Varying a nanobody against an archaeal CoA-binding domain-containing protein

The nanobody covers a helical stretch and the neighboring loops of its target, a CoA-binding domain-containing protein from Archaea. This surface mixes nonpolar side chains with hydroxyl groups and a few charges. All structures and effects on binding described here are computed predictions, presumably reasonable but not measured.

Target sequence: MQKTIAVIGASADRQKFGNKAVRAYKEKGWKVFPVNLKEKEIEGLKCYASILDLPGKPDRVSVYLPPTVTLSLIPELRKAKVKEVILNPGAESDELIAALKKKGIKPIMICSIRAIGVDPDAM

Starting nanobody: EVQLVESGGGLVQPGGSLTLSCAASGFTVSTAVMAWYRQAPGKKRELVAYINRRGDTGYMKSVKGRFTISRDNAKNSVYLQMNSLRAEDTAVYYCAAYDLIDLEWYWGQGTLVTVSS

A model of the two together, with the target as the first chain:
């Protein structure tokens, strides 16, 4: 059974971690849903403007956005029934963590690339 | 070229009010997450309020109920209405935009708010 990941804050810029995450998960056999407002496609994959536009509920949600931006997305995360989010290094703040917990969304403070055994510096 | 220009800062007595304005050029405020940050002397810059593309807003706990962020798309501007001001609100206030297309922050130069007797 293929696992699915949404990468919120995915990027077409191969130097950004939001791009490295897309490539890392794709190489590890995951179905990847990149989320970015502008891009139609990232690394050959259909890109979605919002977590609400995904064709199904992802097994994993990974965030590469500043904490303020993620705070502003909590209503969309709730509407999408997201129960957990990975906050990558630099994406977390005390305010965001508290706000997610208050809304019933579990924050996981890890590097999502390392979580599948990939070195982000090798990407 | 993106520019954010804040105005409306000044000296105000405790309990008073000010309206800060942020005029944007080089992008459309409705396509970004707009925010106000502040930095008091010797402290880290901290989030005050934000408004997203859909109009959802949020506030830090110490200002909730006293400050209101709003957006005027026709004027390409964002505002911060500050009521019931306190000495601890004294800071330089920065307008900020996170461009969801380029995934970049843009910052204004700041406007000083001093709350003092």
């Amino acid at each position: 059974m293929q696992k699915t990941i949404a990468v919120i804050g995915a990027s077409a810029d191969r130097q950004k971690f939001g791009n490295k995450a897309v490539r890392a998960y794709k190489e590890k056999g995951w179905k990847v849903f990149p989320v970015n407002l502008k891009e139609k496609e990232i690394e050959g994959l259909k890109c979605y403007a919002s977590i609400l536009d995904l064709p199904g509920k992802p097994d994993r949600v990974s965030v590469y956005l500043p904490p303020t931006v993620t705070l502003s997305l909590i209503p969309e995360l709730r509407k999408a029934k997201v129960k957990e989010v990975i906050l990558n290094p630099g994406a977390e703040s005390d305010e965001l963590i508290a706000a997610l917990k208050k809304k019933g969304i579990k924050p996981i403070m890890i590097c999502s690339i390392r979580a599948i055994g990939v070195d982000p510096d090798a990407m | 070229e993106v520019q954010l220009v804040e105005s409306g800062g000044g000296l105000v007595q405790p309990g008073g009010s000010l309206t800060l304005s942020c005029a944007a050029s080089g992008f459309t405020v409705s396509t970004a997450v707009m925010a106000w940050y502040r930095q008091a002397p010797g402290k880290k810059r901290e989030l005050v309020a934000y408004i997203n593309r859909r109009g959802d807003t949020g506030y830090m706990k110490s200002v909730k109920g006293r400050f209101t962020i709003s957006r005027d798309n026709a004027k390409n501007s964002v505002y911060l209405q500050m009521n019931s001001l306190r000495a601890e609100d004294t800071a330089v206030y920065y307008c900020a935009a996170y461009d969801l297309i380029d995934l970049e922050w843009y910052w204004g130069q700041g406007t000083l708010v001093t709350v003092s007797s």

The helical part includes target T68, V69, L71, S72, P75 and E76, and the loops supply G9, L37, K38, L65 and P66. Every mutation is in the binder, mostly in its three binding loops, CDR1 to CDR3. Each variant is made from and compared with the best so far, called the working design.

1. Y50T and D56Y change CDR2, and W105L changes CDR3. Y50 rests on target T68, L71 and S72, D56 grazes S72 and P75, and W105 lies against P66. Grafting these mutations onto the starting design greatly loosens its predicted grip. No reliable bound arrangement emerges, possibly because two broad aromatic contacts go at once.

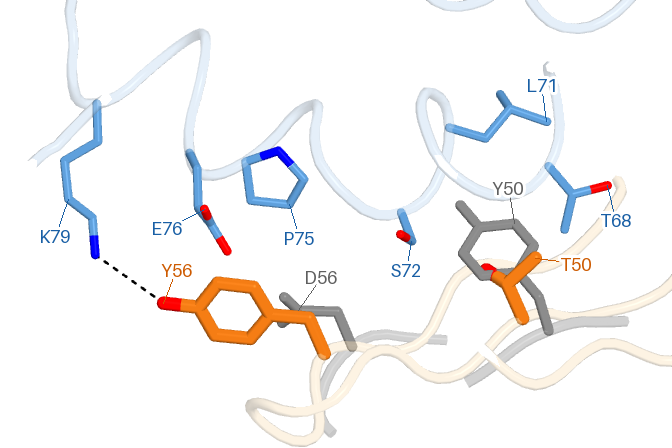
Y50T and D56Y near target T68, L71, S72 and P75, with old side chains gray, new ones orange and target residues blue. Throughout, dashed lines are the polar contacts of just the one model drawn; the text counts only contacts that most of the models share.

2. N52Y replaces a CDR2 asparagine that touches target S72 and hydrogen-bonds to its backbone. Computationally, this binder compares very unfavorably with the working design. Its placement becomes uncertain, suggesting that the bulky ring cannot fit where the short amide makes its bond.

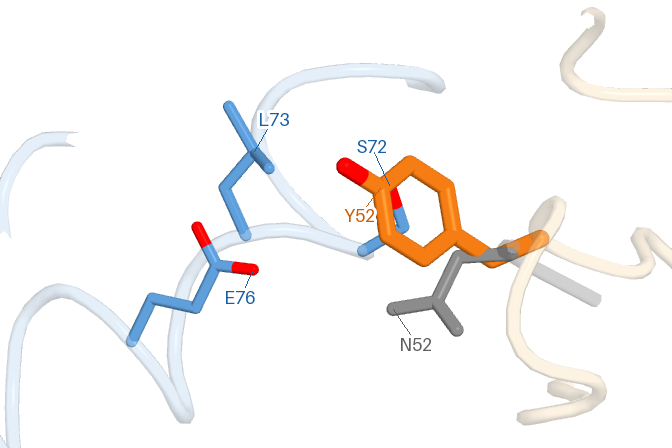
N52Y beside target S72, L73 and E76.

3. S30R changes a CDR1 residue with no consistent target contact, and L103M changes a CDR3 leucine that touches target G9 and S11 and forms a backbone hydrogen bond to K16. In this variant, the modelled hold is stronger, and both mutations are kept. R30 finds no steady partner, while M103 retains G9 and the K16 bond but leaves S11. These contacts do not explain the gain.

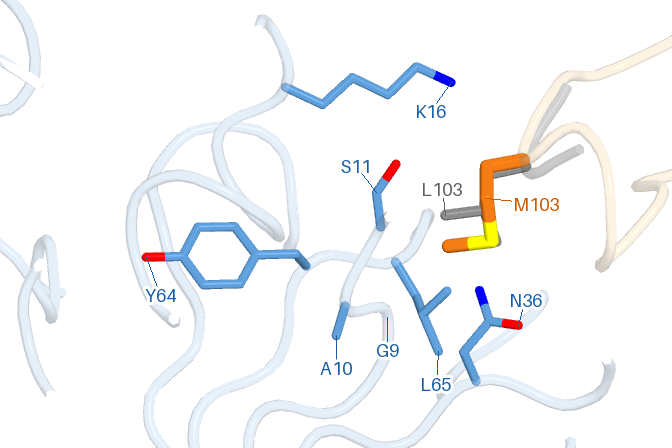
L103M among target G9, S11 and K16.

4. Y98I and I101D alter CDR3, where Y98 covers target L65, P66 and V69 and I101 leans on K38. Predicted affinity is far lower than the working design's. The binder has no dependable position on the target. Lost nonpolar coverage may outweigh any attraction between the new aspartate and target K38.

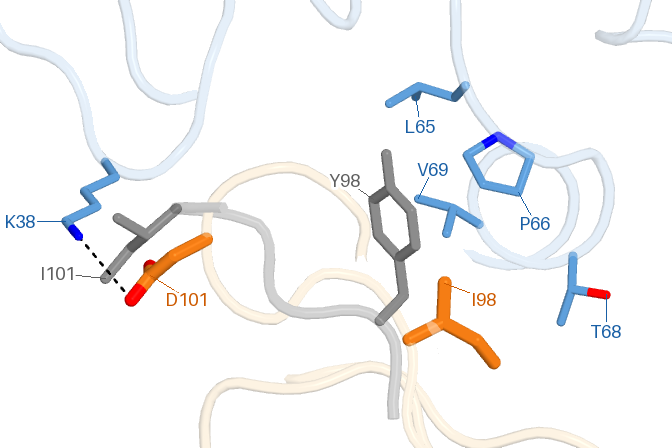
Y98I and I101D with target K38, L65, P66 and V69.

5. T31N changes a CDR1 threonine that only brushes target L37. As a result, expected affinity increases, and N31 joins the working design. The asparagine touches L37 just as lightly, while binder R54 loses its salt bridge to target E76 and sits near the like-charged K79. Nothing here clearly accounts for the improvement.

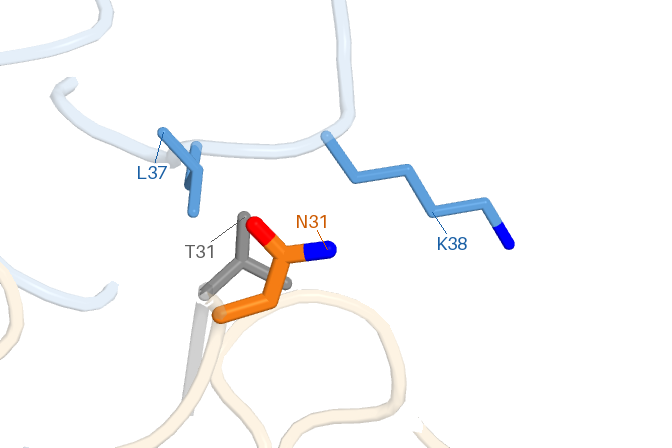
T31N beside target L37 and K38.

6. Y50H, D56M and M103N replace residues lying on target L71 and S72, on P75, and on G9, respectively. Adding them to the working design sharply weakens its predicted grip. The complex cannot be placed with confidence. Smaller, more polar residues at 50 and 103 may cover the surface poorly, though no mutation is isolated.

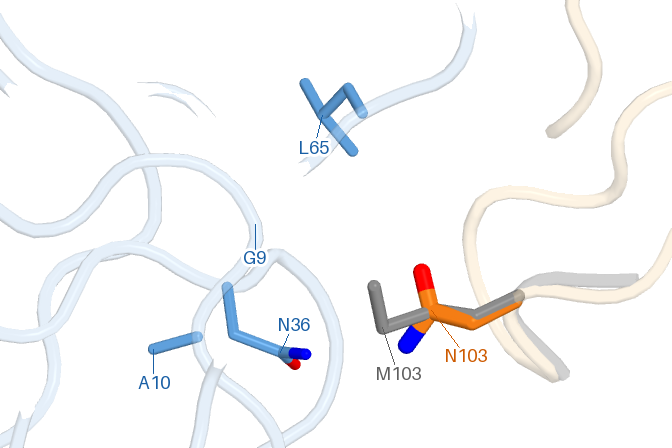
M103N near target G9, A10, N36 and L65.

7. R53V shortens a CDR2 arginine that rests against target L37. Computationally, this variant binds less favorably than the working design. Valine still touches L37, but contacts shift elsewhere: binder R54 regains its salt bridge to target E76, for example, while binder V33 leaves target S72. The cause of the loss is unclear.

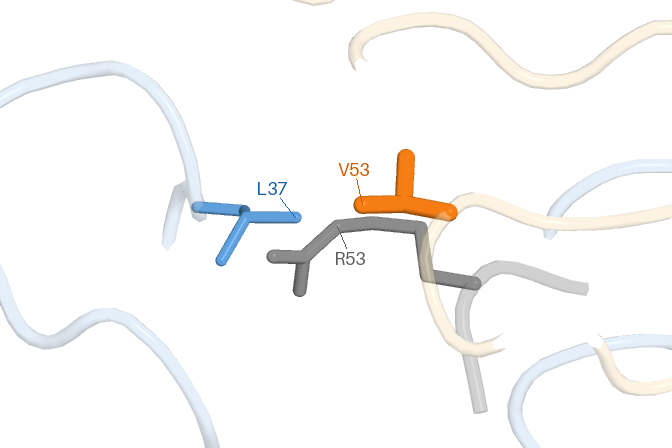
R53V beside target L37.

8. V33Y enlarges a CDR1 valine touching target S72, and Y50T removes the ring lying on target L71 and S72. The modelled hold is much weaker. No trustworthy bound arrangement remains, perhaps because one mutation crowds the helix while the other leaves it uncovered.

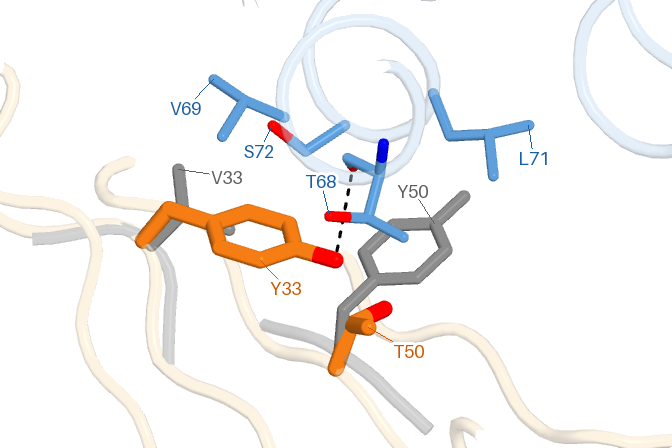
V33Y and Y50T with target T68, V69, L71 and S72.

9. R54V replaces a CDR2 arginine that lies against target E76 and near K79. Predicted affinity is lower than the working design's. Valine makes no lasting target contact, and binder D56 loses target P75. Reaching E76 seems to be worth more than relief from the nearby positive charge.

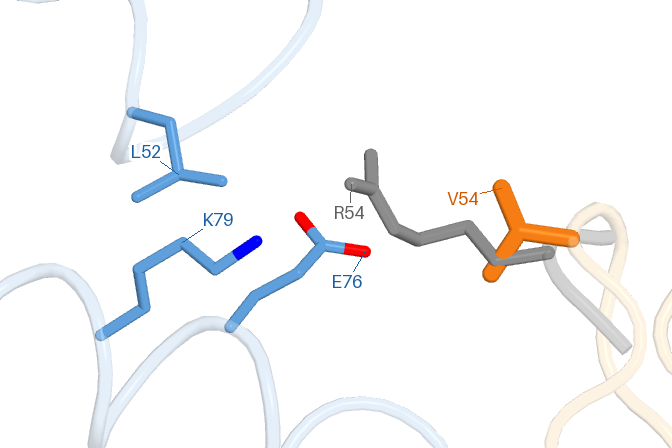
R54V near target E76 and K79.

10. V29I changes a CDR1 residue with no steady target partner, and W105Y changes the ring resting on target P66 and T68. With these mutations, computed affinity increases, and both are carried forward. I29 likewise lacks a partner, Y105 keeps only P66, and binder Y50 regains target T68. Binder R54 also moves clear of target K79. A better seating on the helix is plausible, but neither mutation can be credited alone.

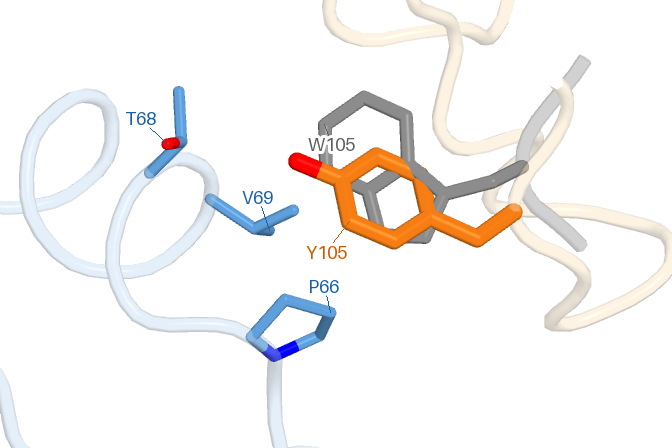
W105Y with target P66, T68 and V69.

11. V33A trims the valine that now touches target V69 and S72. Introducing it loosens the working design's predicted grip. Alanine keeps V69 but no longer reaches S72, so valine's branches probably fill useful space against the helix.

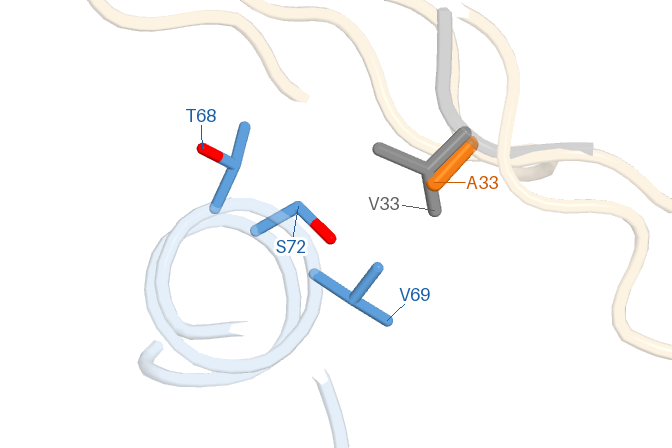
V33A beside target T68, V69 and S72.

12. R54E, D56N and M103L come together. R54 forms a salt bridge with target E76, D56 skims P75, and M103 touches G9. Computationally, this binder compares very poorly with the working design. E54 puts a negative charge near target E76, N56 has no regular contact, and L103 touches S11 and makes a backbone hydrogen bond to K16. Charge repulsion is a likely contributor, although it is not tested alone.

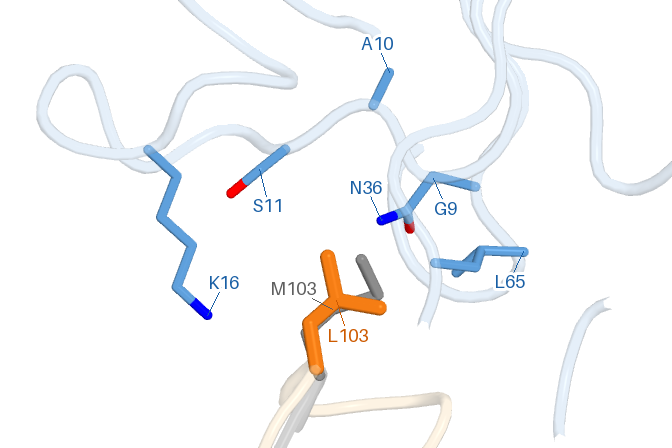
M103L among target G9, S11 and K16.

13. Y50I and Y98N replace two tyrosines, the first on target T68, L71 and S72, the second on L65, P66 and V69. The expected hold is far weaker. The binder's placement is uncertain, as might follow from removing two rings that span the helix and its adjoining loop.

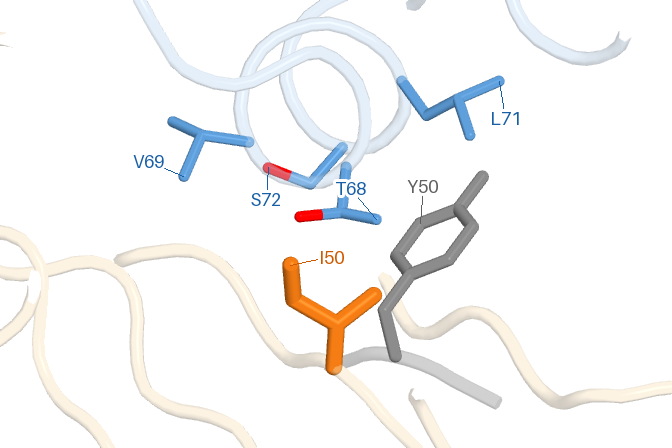
Y50I with target T68, V69, L71 and S72.

14. D56P changes the aspartate grazing target P75, and L100Y changes a CDR3 leucine resting on target L37. Predicted affinity is much lower than the working design's. P56 still grazes P75 and Y100 reaches L37, L65 and V69, but binder N31 and I101 both lose target L37. The larger ring may displace its neighbors, or proline may strain CDR2; a residue can gain contacts while the design suffers.

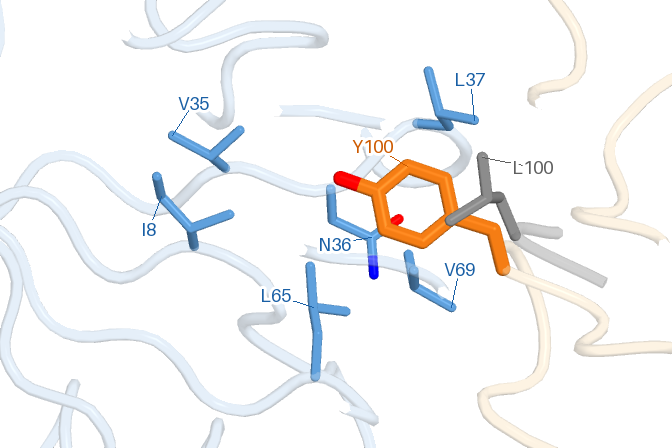
L100Y among target L37, L65 and V69.

15. Y98F, I101L and Y105W all alter CDR3. Y98 covers target L65, P66 and V69, I101 touches L37 and K38, and Y105 lies on P66. As a result of the three, modelled affinity increases, and all enter the working design. F98 keeps P66 and V69, L101 keeps both partners, and W105 adds T68, while binder M103 gains target L65 and binder D56 gains target P75. These conservative swaps may together improve the nonpolar fit.

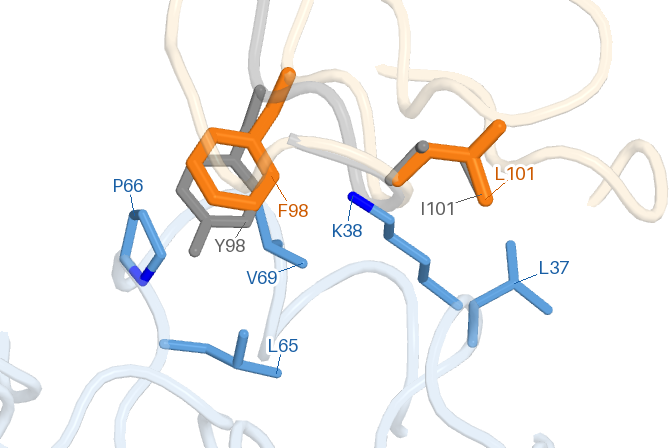
Y98F and I101L with target L37, K38, L65, P66 and V69.

16. R54Y replaces the arginine salt-bridged to target E76, and F98V replaces the ring on target P66 and V69. Placing them in the working design loosens its predicted grip. Y54 hardly reaches E76, V98 retains only V69, and binder Y50 and W105 both lose target T68. The missing charge pair and the reduced coverage could each contribute.

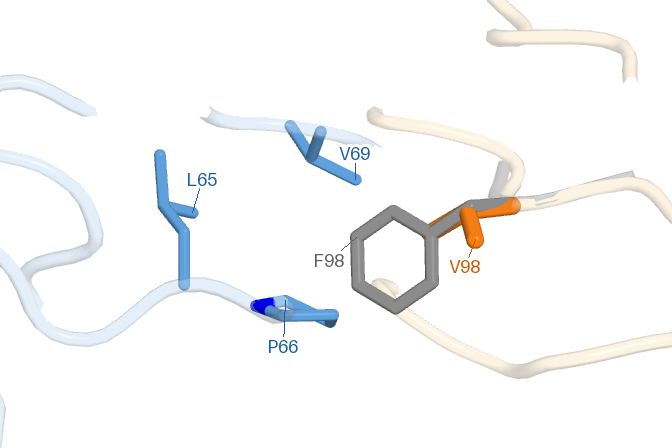
F98V beside target L65, P66 and V69.

The best design overall is variant 15, which has a confidently modelled interface and is predicted to bind far better than the start. It carries V29I, S30R, T31N, Y98F, I101L and L103M, with position 105 back to tryptophan.

Final nanobody: EVQLVESGGGLVQPGGSLTLSCAASGFTIRNAVMAWYRQAPGKKRELVAYINRRGDTGYMKSVKGRFTISRDNAKNSVYLQMNSLRAEDTAVYYCAAFDLLDMEWYWGQGTLVTVSS

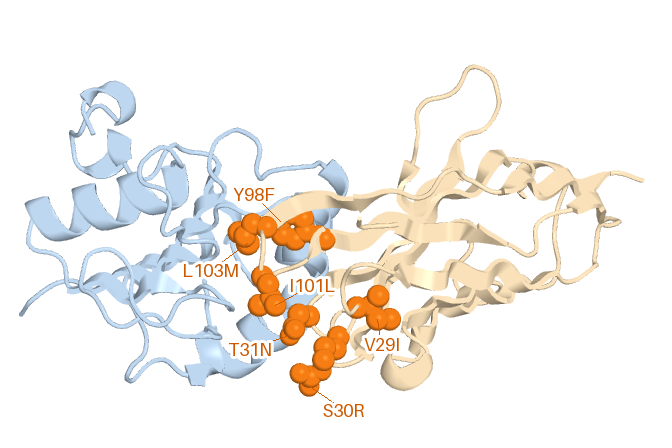
The whole final complex, with the target pale blue, the binder pale orange and side chains that differ from the start as orange spheres.

The predictions favor aromatic coverage of the target's helix and adjoining loop: binder Y50 over target T68, L71 and S72, a ring at 98 over P66 and V69, and tryptophan or tyrosine at 105 over P66. That evidence comes from combined mutations. Single mutations support valine at 33 and asparagine at 52 beside target S72, asparagine at 31 and arginine at 53 beside target L37, and arginine at 54 facing target E76.

On the target's loops, the favored design uses nonpolar, non-aromatic side chains: leucines at 100 and 101 around target L37 and K38, and methionine at 103 against G9 and L65. The binder's framework residues Y37 and L47 also contact target T68, but are never varied. The predictions argue against removing the rings at 50 and 98, adding bulk at 52, or shrinking 33, 53 or 54. Less directly, they also disfavor tyrosine at 33 or 100 and a negative charge facing target E76.